# Nanobody variants against a bacterial nucleotidyl transferase domain protein

The target was a bacterial polymerase nucleotidyl transferase domain-containing protein.

Target sequence: MPVRSLNSSVMGWPNRDQVEAALRRWVGQITQPPTSLQAVGYFGSYARNEAGVGSDLDLVIIVDHSDAPPYMRSHRWNLHHLPVPTEAIVYTQAEWQHLQQSQSRFAQTLATETIWVFPEGVDE

Starting nanobody (VHH), numbered sequentially along the chain: EVQLVESGGGVVQPGRSLRLSCAASGFTLRYWVMHWVRQAPGKGLEWIGNIYNSGTTEYNPSLKSLVTISRDDSTNTLYLQMNSLRAEDTAIYYCARQSVVTGKLKYWGKGTLVTVSS

Computed backbone of the complex, before any changes:
Amino acid sequence: MPVRSLNSSVMGWPNRDQVEAALRRWVGQITQPPTSLQAVGYFGSYARNEAGVGSDLDLVIIVDHSDAPPYMRSHRWNLHHLPVPTEAIVYTQAEWQHLQQSQSRFAQTLATETIWVFPEGVDE
Amino acid sequence: EVQLVESGGGVVQPGRSLRLSCAASGFTLRYWVMHWVRQAPGKGLEWIGNIYNSGTTEYNPSLKSLVTISRDDSTNTLYLQMNSLRAEDTAIYYCARQSVVTGKLKYWGKGTLVTVSS
Repeated sequence: MPVRSLNSSVMGWPNRDQVEAALRRWVGQITQPPTSLQAVGYFGSYARNEAGVGSDLDLVIIVDHSDAPPYMRSHRWNLHHLPVPTEAIVYTQAEWQHLQQSQSRFAQTLATETIWVFPEGVDE
Repeated sequence: EVQLVESGGGVVQPGRSLRLSCAASGFTLRYWVMHWVRQAPGKGLEWIGNIYNSGTTEYNPSLKSLVTISRDDSTNTLYLQMNSLRAEDTAIYYCARQSVVTGKLKYWGKGTLVTVSS
């Protein structure tokens, strides 16, 4: 007889609701003044509701300004507080507008796929 | 629901100063890039400036020495200080919220009229 309870421990990888709740708490910690933060969203497998065991969380973050090169920008935040491995792409507002005007495949993916969690009401 | 209400307009003598207010409700002002824009009678829209989440401001170069944008986070209110007012500053003044996704000004107040006249 298959024992369903023996498999419950293998279902510990965070689902989309758990990851989003953790992300909203994390955002609350990093939006305390002063902040250059304009928006936070996620894309990829979690946004498509296709995440499984081992899935990473892919963030897109928009800031008003940054003196740092793009690959260094996310180091200002501690992504390890999130419950799954997390990577973030950080754009300045100007870079974000330029990307969206480009109509590249990646820009179209971010525009259609991203679920924004900050600021409140961003998709209204 | 997002609302912006400008106030502080009226008739003012040339050379005087005036501070306009923009009361925001339905959202937390300091999390958004906010703008002031004006429209003189019979003219198009003229951008005055903006204020970023960080508090950093940018201004129309033609107005830079005459205006200051600020905000009060405790009252959720945006301000426009105007100095050395001239007849050509007569306009309806609007505050507007910038859309994160598009960068366009989607939400506007109804405006407040400033008339500079002796």

All structures and binding outcomes described here were computed, not measured.

1. The first variant carried Y31D in the binder's CDR1 and was predicted to bind more tightly than the starting design. Tyrosine had rested against target F118, and aspartate kept that contact despite being smaller and charged. Elsewhere, binder V33 came against target Q38, while binder V100 left target V122 and binder K106 lost its hydrogen bond to the backbone of target E124. Aspartate is not a natural partner for a phenyl ring, so the gain may have come from a shift in how the loops sat, although the contacts did not settle this. The variant became the parent, the best design so far and the basis for the next edit.

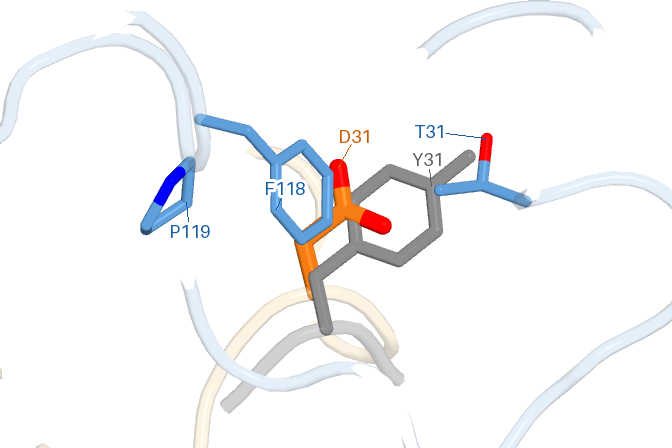
The binder's Y31D edit, with the old side chain in gray, the new one in orange, and target T31, F118 and P119 in blue. These views use one predicted model apiece and draw its polar contacts as dashes; only those that persist from model to model count as bonds in the text.

2. With D31F at the same position, predicted binding was essentially unchanged. Phenylalanine lay against target F118, as aspartate had. Binder V100 returned to target V122, and binder K106 both touched target E124 and hydrogen-bonded to its backbone. Pairing aromatic rings is usually favorable, but here neither that pairing nor the added CDR3 contacts gave a net advantage. The parent kept D31.

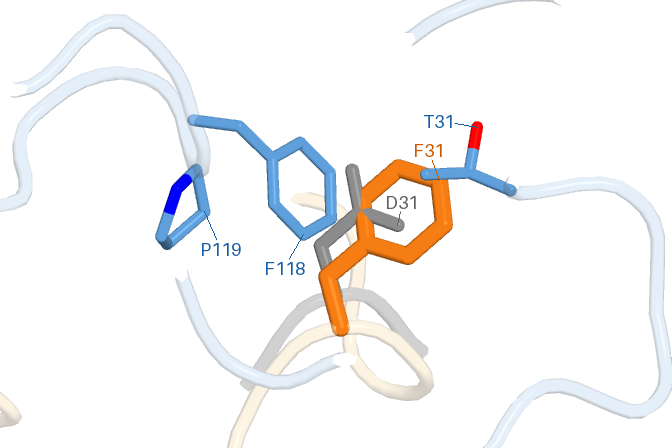
The binder's D31F edit beside target T31, F118 and P119.

3. The edit G103E, in CDR3, made the modelled interface deteriorate sharply. Glycine had only grazed Q93 and Q97 on a target helix, and with glutamate the binder could no longer be placed reliably. A long, charged side chain may not have fitted beside the helix, or the loop may have needed a backbone shape that glycine adopts easily. A residue can matter even when it makes little contact, and G103 was retained.

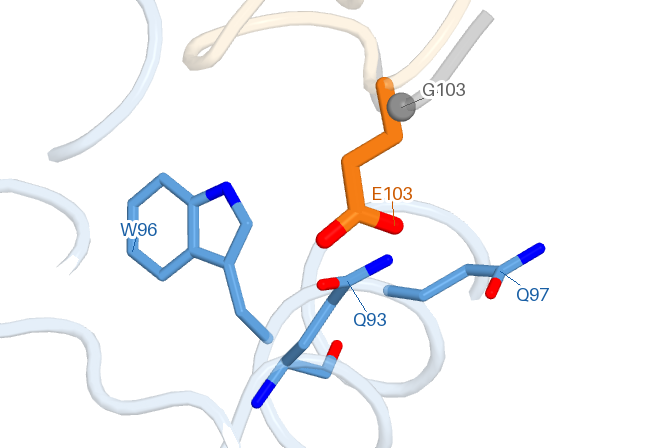
The binder's G103E edit with target Q93, W96 and Q97.

4. Back in CDR1, the D31W variant was predicted to bind more weakly than the parent. Tryptophan kept the contact with target F118 and also reached target T31 and T35. Meanwhile, binder V100 moved from target P119 to V122. The bulky indole touched more of the target, but it plausibly did so at the expense of the fit of the neighboring loops. The edit was dropped.

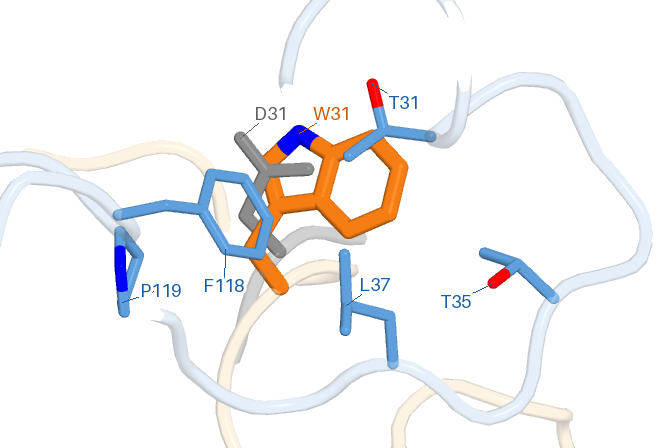
The binder's D31W edit among target T31, T35, L37, F118 and P119.

5. The edit D31H left the modelled interface about as good as the parent's. Histidine stayed against target F118 and added a hydrogen bond to target E120. Binder T28 also bonded to that glutamate, and binder K106 bonded to the backbone of target E124. Polar groups must give up water to pair with each other, which may explain why these bonds brought no overall benefit. D31 again remained in the parent.

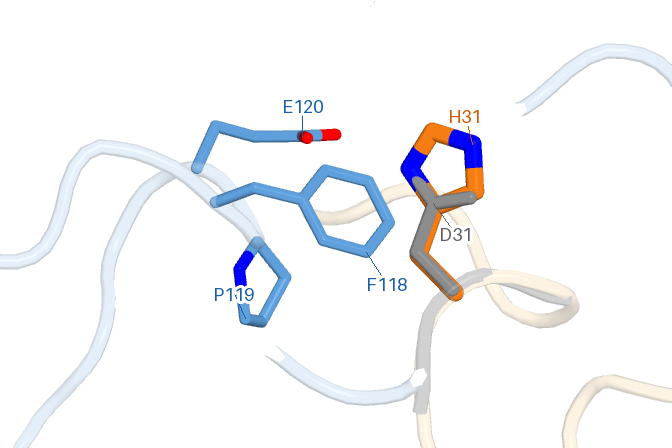
The binder's D31H edit near target F118, P119 and E120.

6. For D31V, the prediction was weaker binding. Where aspartate had sat against target F118, the valine variant gave no dependable arrangement from which to read contacts. Valine branches close to the backbone and might have suited this part of CDR1 poorly. Being hydrophobic was evidently not enough at this position, and the parent stood.

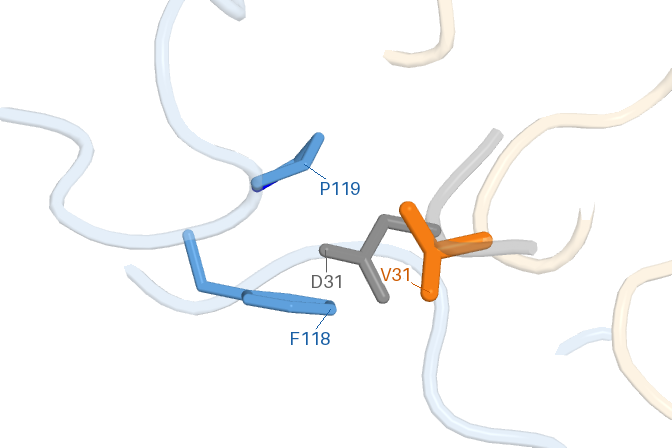
The binder's D31V edit with target F118 and P119.

7. In CDR3, V101R made no appreciable difference to predicted binding. Valine had leaned on target W116, whereas arginine used its backbone to hydrogen-bond to target D123. Binder S99 also bonded to that aspartate, and binder R97 to the backbone of target V122. Binder W32 moved from target V122 to D123, and binder V33 lost touch with target Q38. The variant seemed to trade packing for polar contacts of similar worth, with no salt bridge seen for the new charge. It was not carried forward.

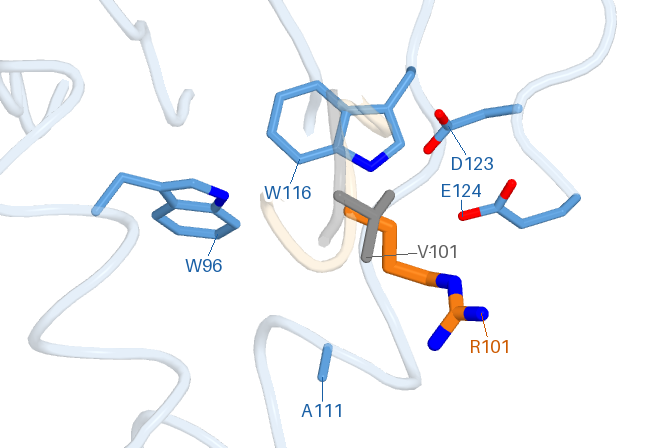
The binder's V101R edit with target W96, A111, W116, D123 and E124.

8. The modelled interface improved with S99N, also in CDR3. Serine had no consistent partner on the target, but asparagine formed a hydrogen bond to the backbone of target V122. Next door, binder V100 left target P119, settled against target Q38 and Q93, and made a backbone hydrogen bond to target Q97. The longer amide side chain probably bridged a gap that serine did not span in the parent, anchoring CDR3 in a better position. This variant, carrying D31 and N99, became the parent.

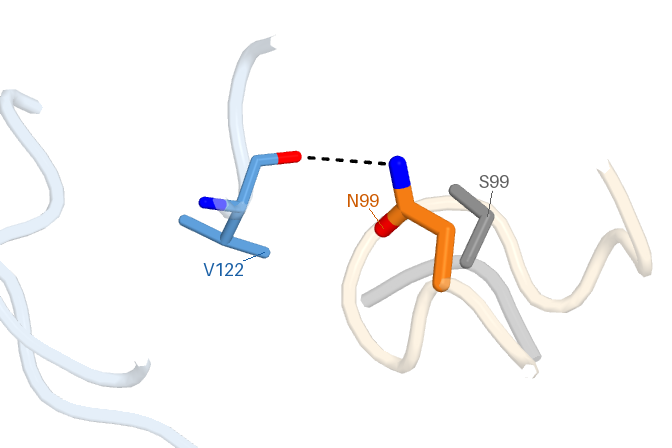
The binder's S99N edit beside target V122.

9. The neighboring edit V100D gave a variant predicted to bind far more weakly. Valine had fitted against target Q38 and Q93 while its backbone bonded to target Q97, but with aspartate no trustworthy complex emerged. Although glutamines have polar tips, their methylene groups offer a surface for nonpolar packing. A carboxylate there would probably have lost water without finding a compensating positive charge. The parent retained V100.

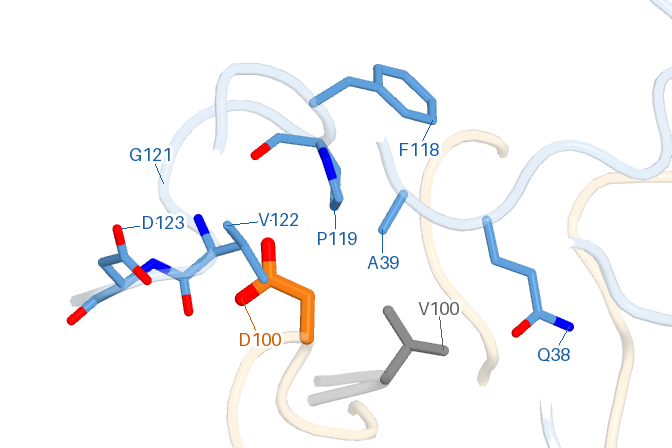
The binder's V100D edit, laid onto the parent's pose, with target Q38, A39, F118, P119, G121, V122 and D123.

10. With V100I, the modelled interface deteriorated. Isoleucine preserved the contact with target Q38 and the backbone bond to target Q97, but touched target I62 in place of Q93. On either side of it, binder N99 lost its hydrogen bond to target V122 and binder V101 lost its packing on the same residue. A single extra carbon appeared sufficient to ease this stretch of CDR3 away from the target loop, so even a conservative edit had a cost. Valine stayed.

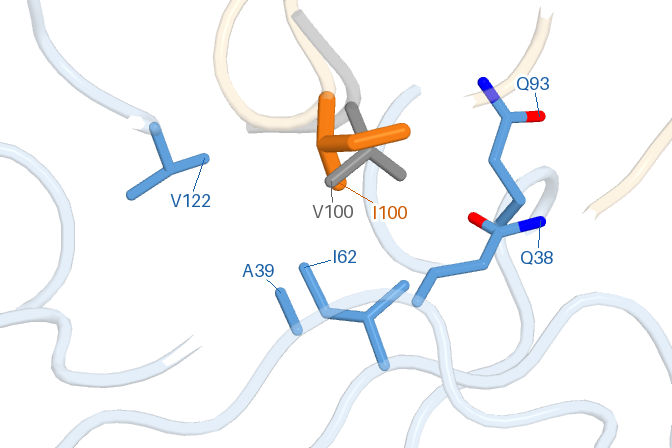
The binder's V100I edit among target Q38, A39, I62, Q93 and V122.

11. The V100Y variant was expected to bind much more weakly than the parent. Valine's contacts with target Q38, Q93 and Q97 gave way to an uncertain placement of the binder. The phenol ring was probably too large for the site. Taken with aspartate and isoleucine, this suggested that binder position 100 needed a side chain both small and nonpolar. The edit was discarded.

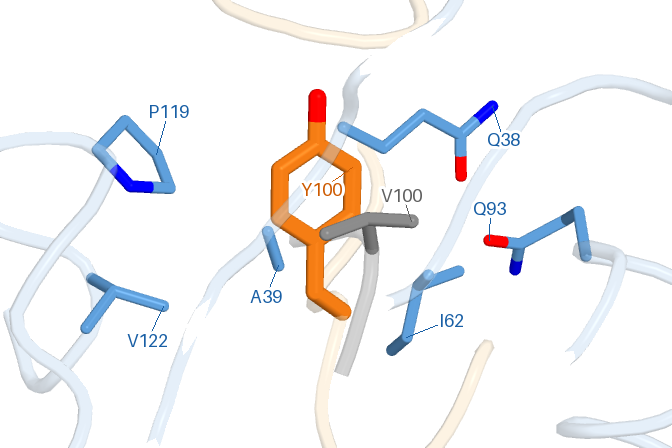
The binder's V100Y edit with target Q38, A39, I62, Q93, P119 and V122.

12. The CDR1 edit D31F came up again, now on the parent containing N99, and the variant was predicted to bind more tightly. Both residues lay against target F118, and no contacts changed elsewhere, so the contacts alone did not explain the gain. The same edit had been neutral in variant 2, when binder position 99 was still serine. One interpretation is that the repositioned CDR3 let the aromatic rings meet more favorably. An edit's value can depend on the rest of the sequence, and the new parent carried F31 with N99.

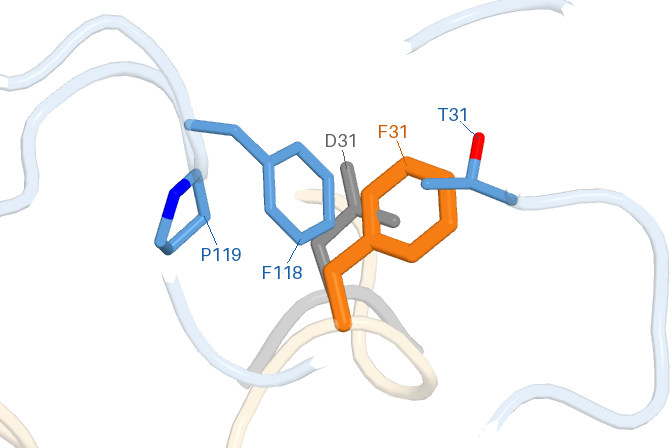
The binder's D31F edit shown with target T31, F118 and P119.

13. Reversing a charge near the end of CDR3 with K106D improved the modelled interface. In this parent, lysine had touched target E124 and hydrogen-bonded to its backbone, whereas aspartate made no lasting contact with the target. Binder V100, however, gained packing against target I62. E124 is the last residue of the target sequence and may be mobile, so a tether to it could have been worth little, and releasing it may have let CDR3 settle more closely. D106 joined F31 and N99 in the parent.

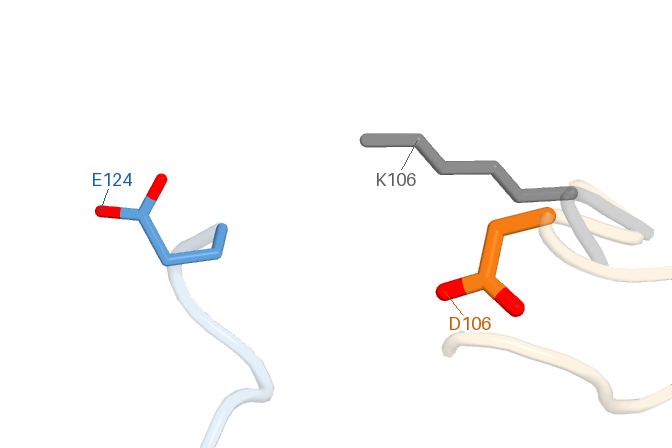
The binder's K106D edit with target E124.

14. After the CDR3 edit N99G, predicted binding was far weaker. The hydrogen bond to the backbone of target V122 disappeared, and glycine merely brushed target Q93. Binder V100 also lost its packing against target Q38, I62 and Q93. This supported the idea that asparagine helped hold its neighbor in place, although glycine's added flexibility could also have contributed. N99 was kept.

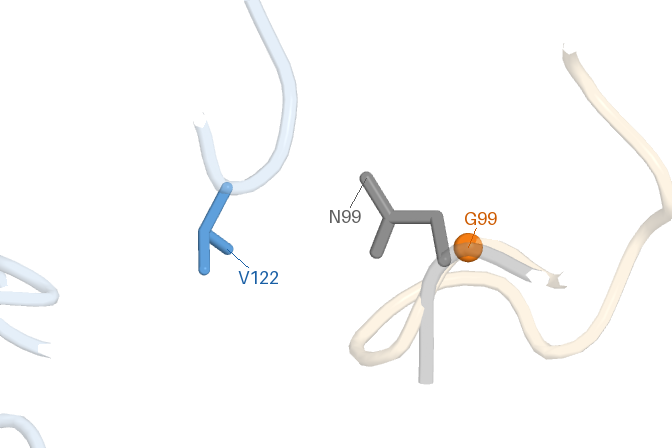
The binder's N99G edit with target V122.

15. The modelled interface neither improved nor deteriorated noticeably with R30K in CDR1. Arginine had hydrogen-bonded to the backbone of target T31 and rested on target P33, while lysine found no regular partner. Since losing these contacts made so little difference, they probably contributed little overall. The parent continued with R30.

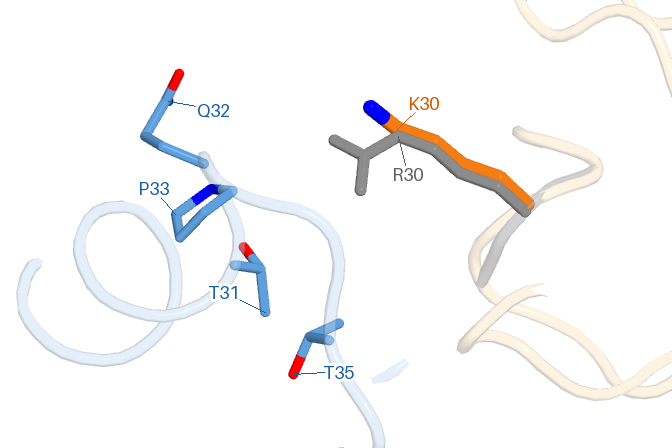
The binder's R30K edit near target T31, Q32, P33 and T35.

16. With N99H in CDR3, the modelled interface deteriorated greatly. Histidine still hydrogen-bonded to the backbone of target V122, but its neighbors shifted. Binder V100 exchanged target Q93 for A39, and binder V101 lost its packing on target V122 while gaining a backbone bond to target Q97. The hydrogen bond from position 99 was therefore not sufficient, and the bulkier ring probably made it from a geometry that suited the loop less well. The edit was not kept.

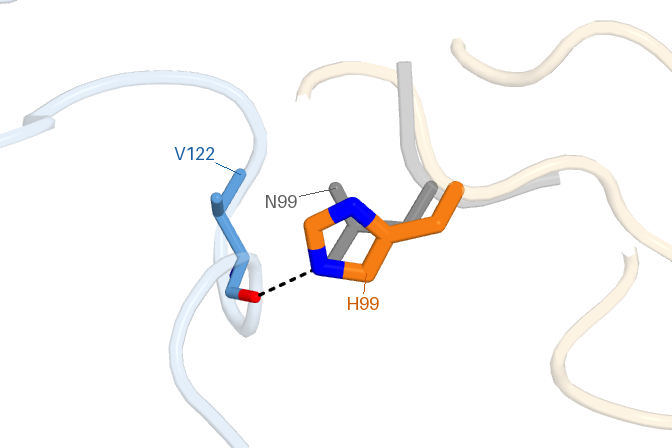
The binder's N99H edit alongside target V122.

The best design overall was variant 13. It differed from the start by Y31F, S99N and K106D, and was predicted to bind far more tightly, with a confidently modelled interface.

Final sequence: EVQLVESGGGVVQPGRSLRLSCAASGFTLRFWVMHWVRQAPGKGLEWIGNIYNSGTTEYNPSLKSLVTISRDDSTNTLYLQMNSLRAEDTAIYYCARQNVVTGKLDYWGKGTLVTVSS

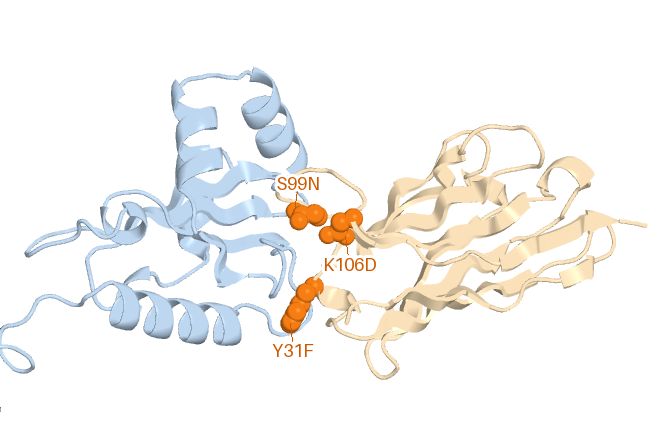
The whole final complex, with the target in pale blue, the binder in pale orange, and the side chains that differ from the start as orange spheres.

The predictions for this target favored a closely fitted CDR3, centered on binder positions 99 and 100. At 99 they preferred asparagine, whose compact amide bonded to the backbone of target V122, over serine, glycine or histidine. At 100 they preferred a small, nonpolar valine against target Q38, I62 and Q93, and penalized both aspartate and the larger side chains tried. Binder V101 packed against target W116 and V122 and made a backbone bond to target W96, although arginine had been tolerated there in an earlier parent. Glycine was strongly favored over glutamate at binder position 103, and at 106 an aspartate with no target partner did better than a lysine reaching for the end of the target chain.

In CDR1, the predictions favored phenylalanine at position 31, against target T31 and F118, once binder N99 was present. Tryptophan and valine had fared poorly there, while position 30 accepted either arginine or lysine. The rest of the interface came from binder residues that were never edited, so their preferences remained untested: W32 against target P119, G121 and V122, V33 against target Q38, and Y52, N53 and S54 of CDR2 along target T35, L37, Q38 and D64. Overall, the models favored side chains that kept CDR3 seated between the target's Q38 strand, Q93 helix and V122 loop, and disfavored edits that gained new contacts at the cost of that fit.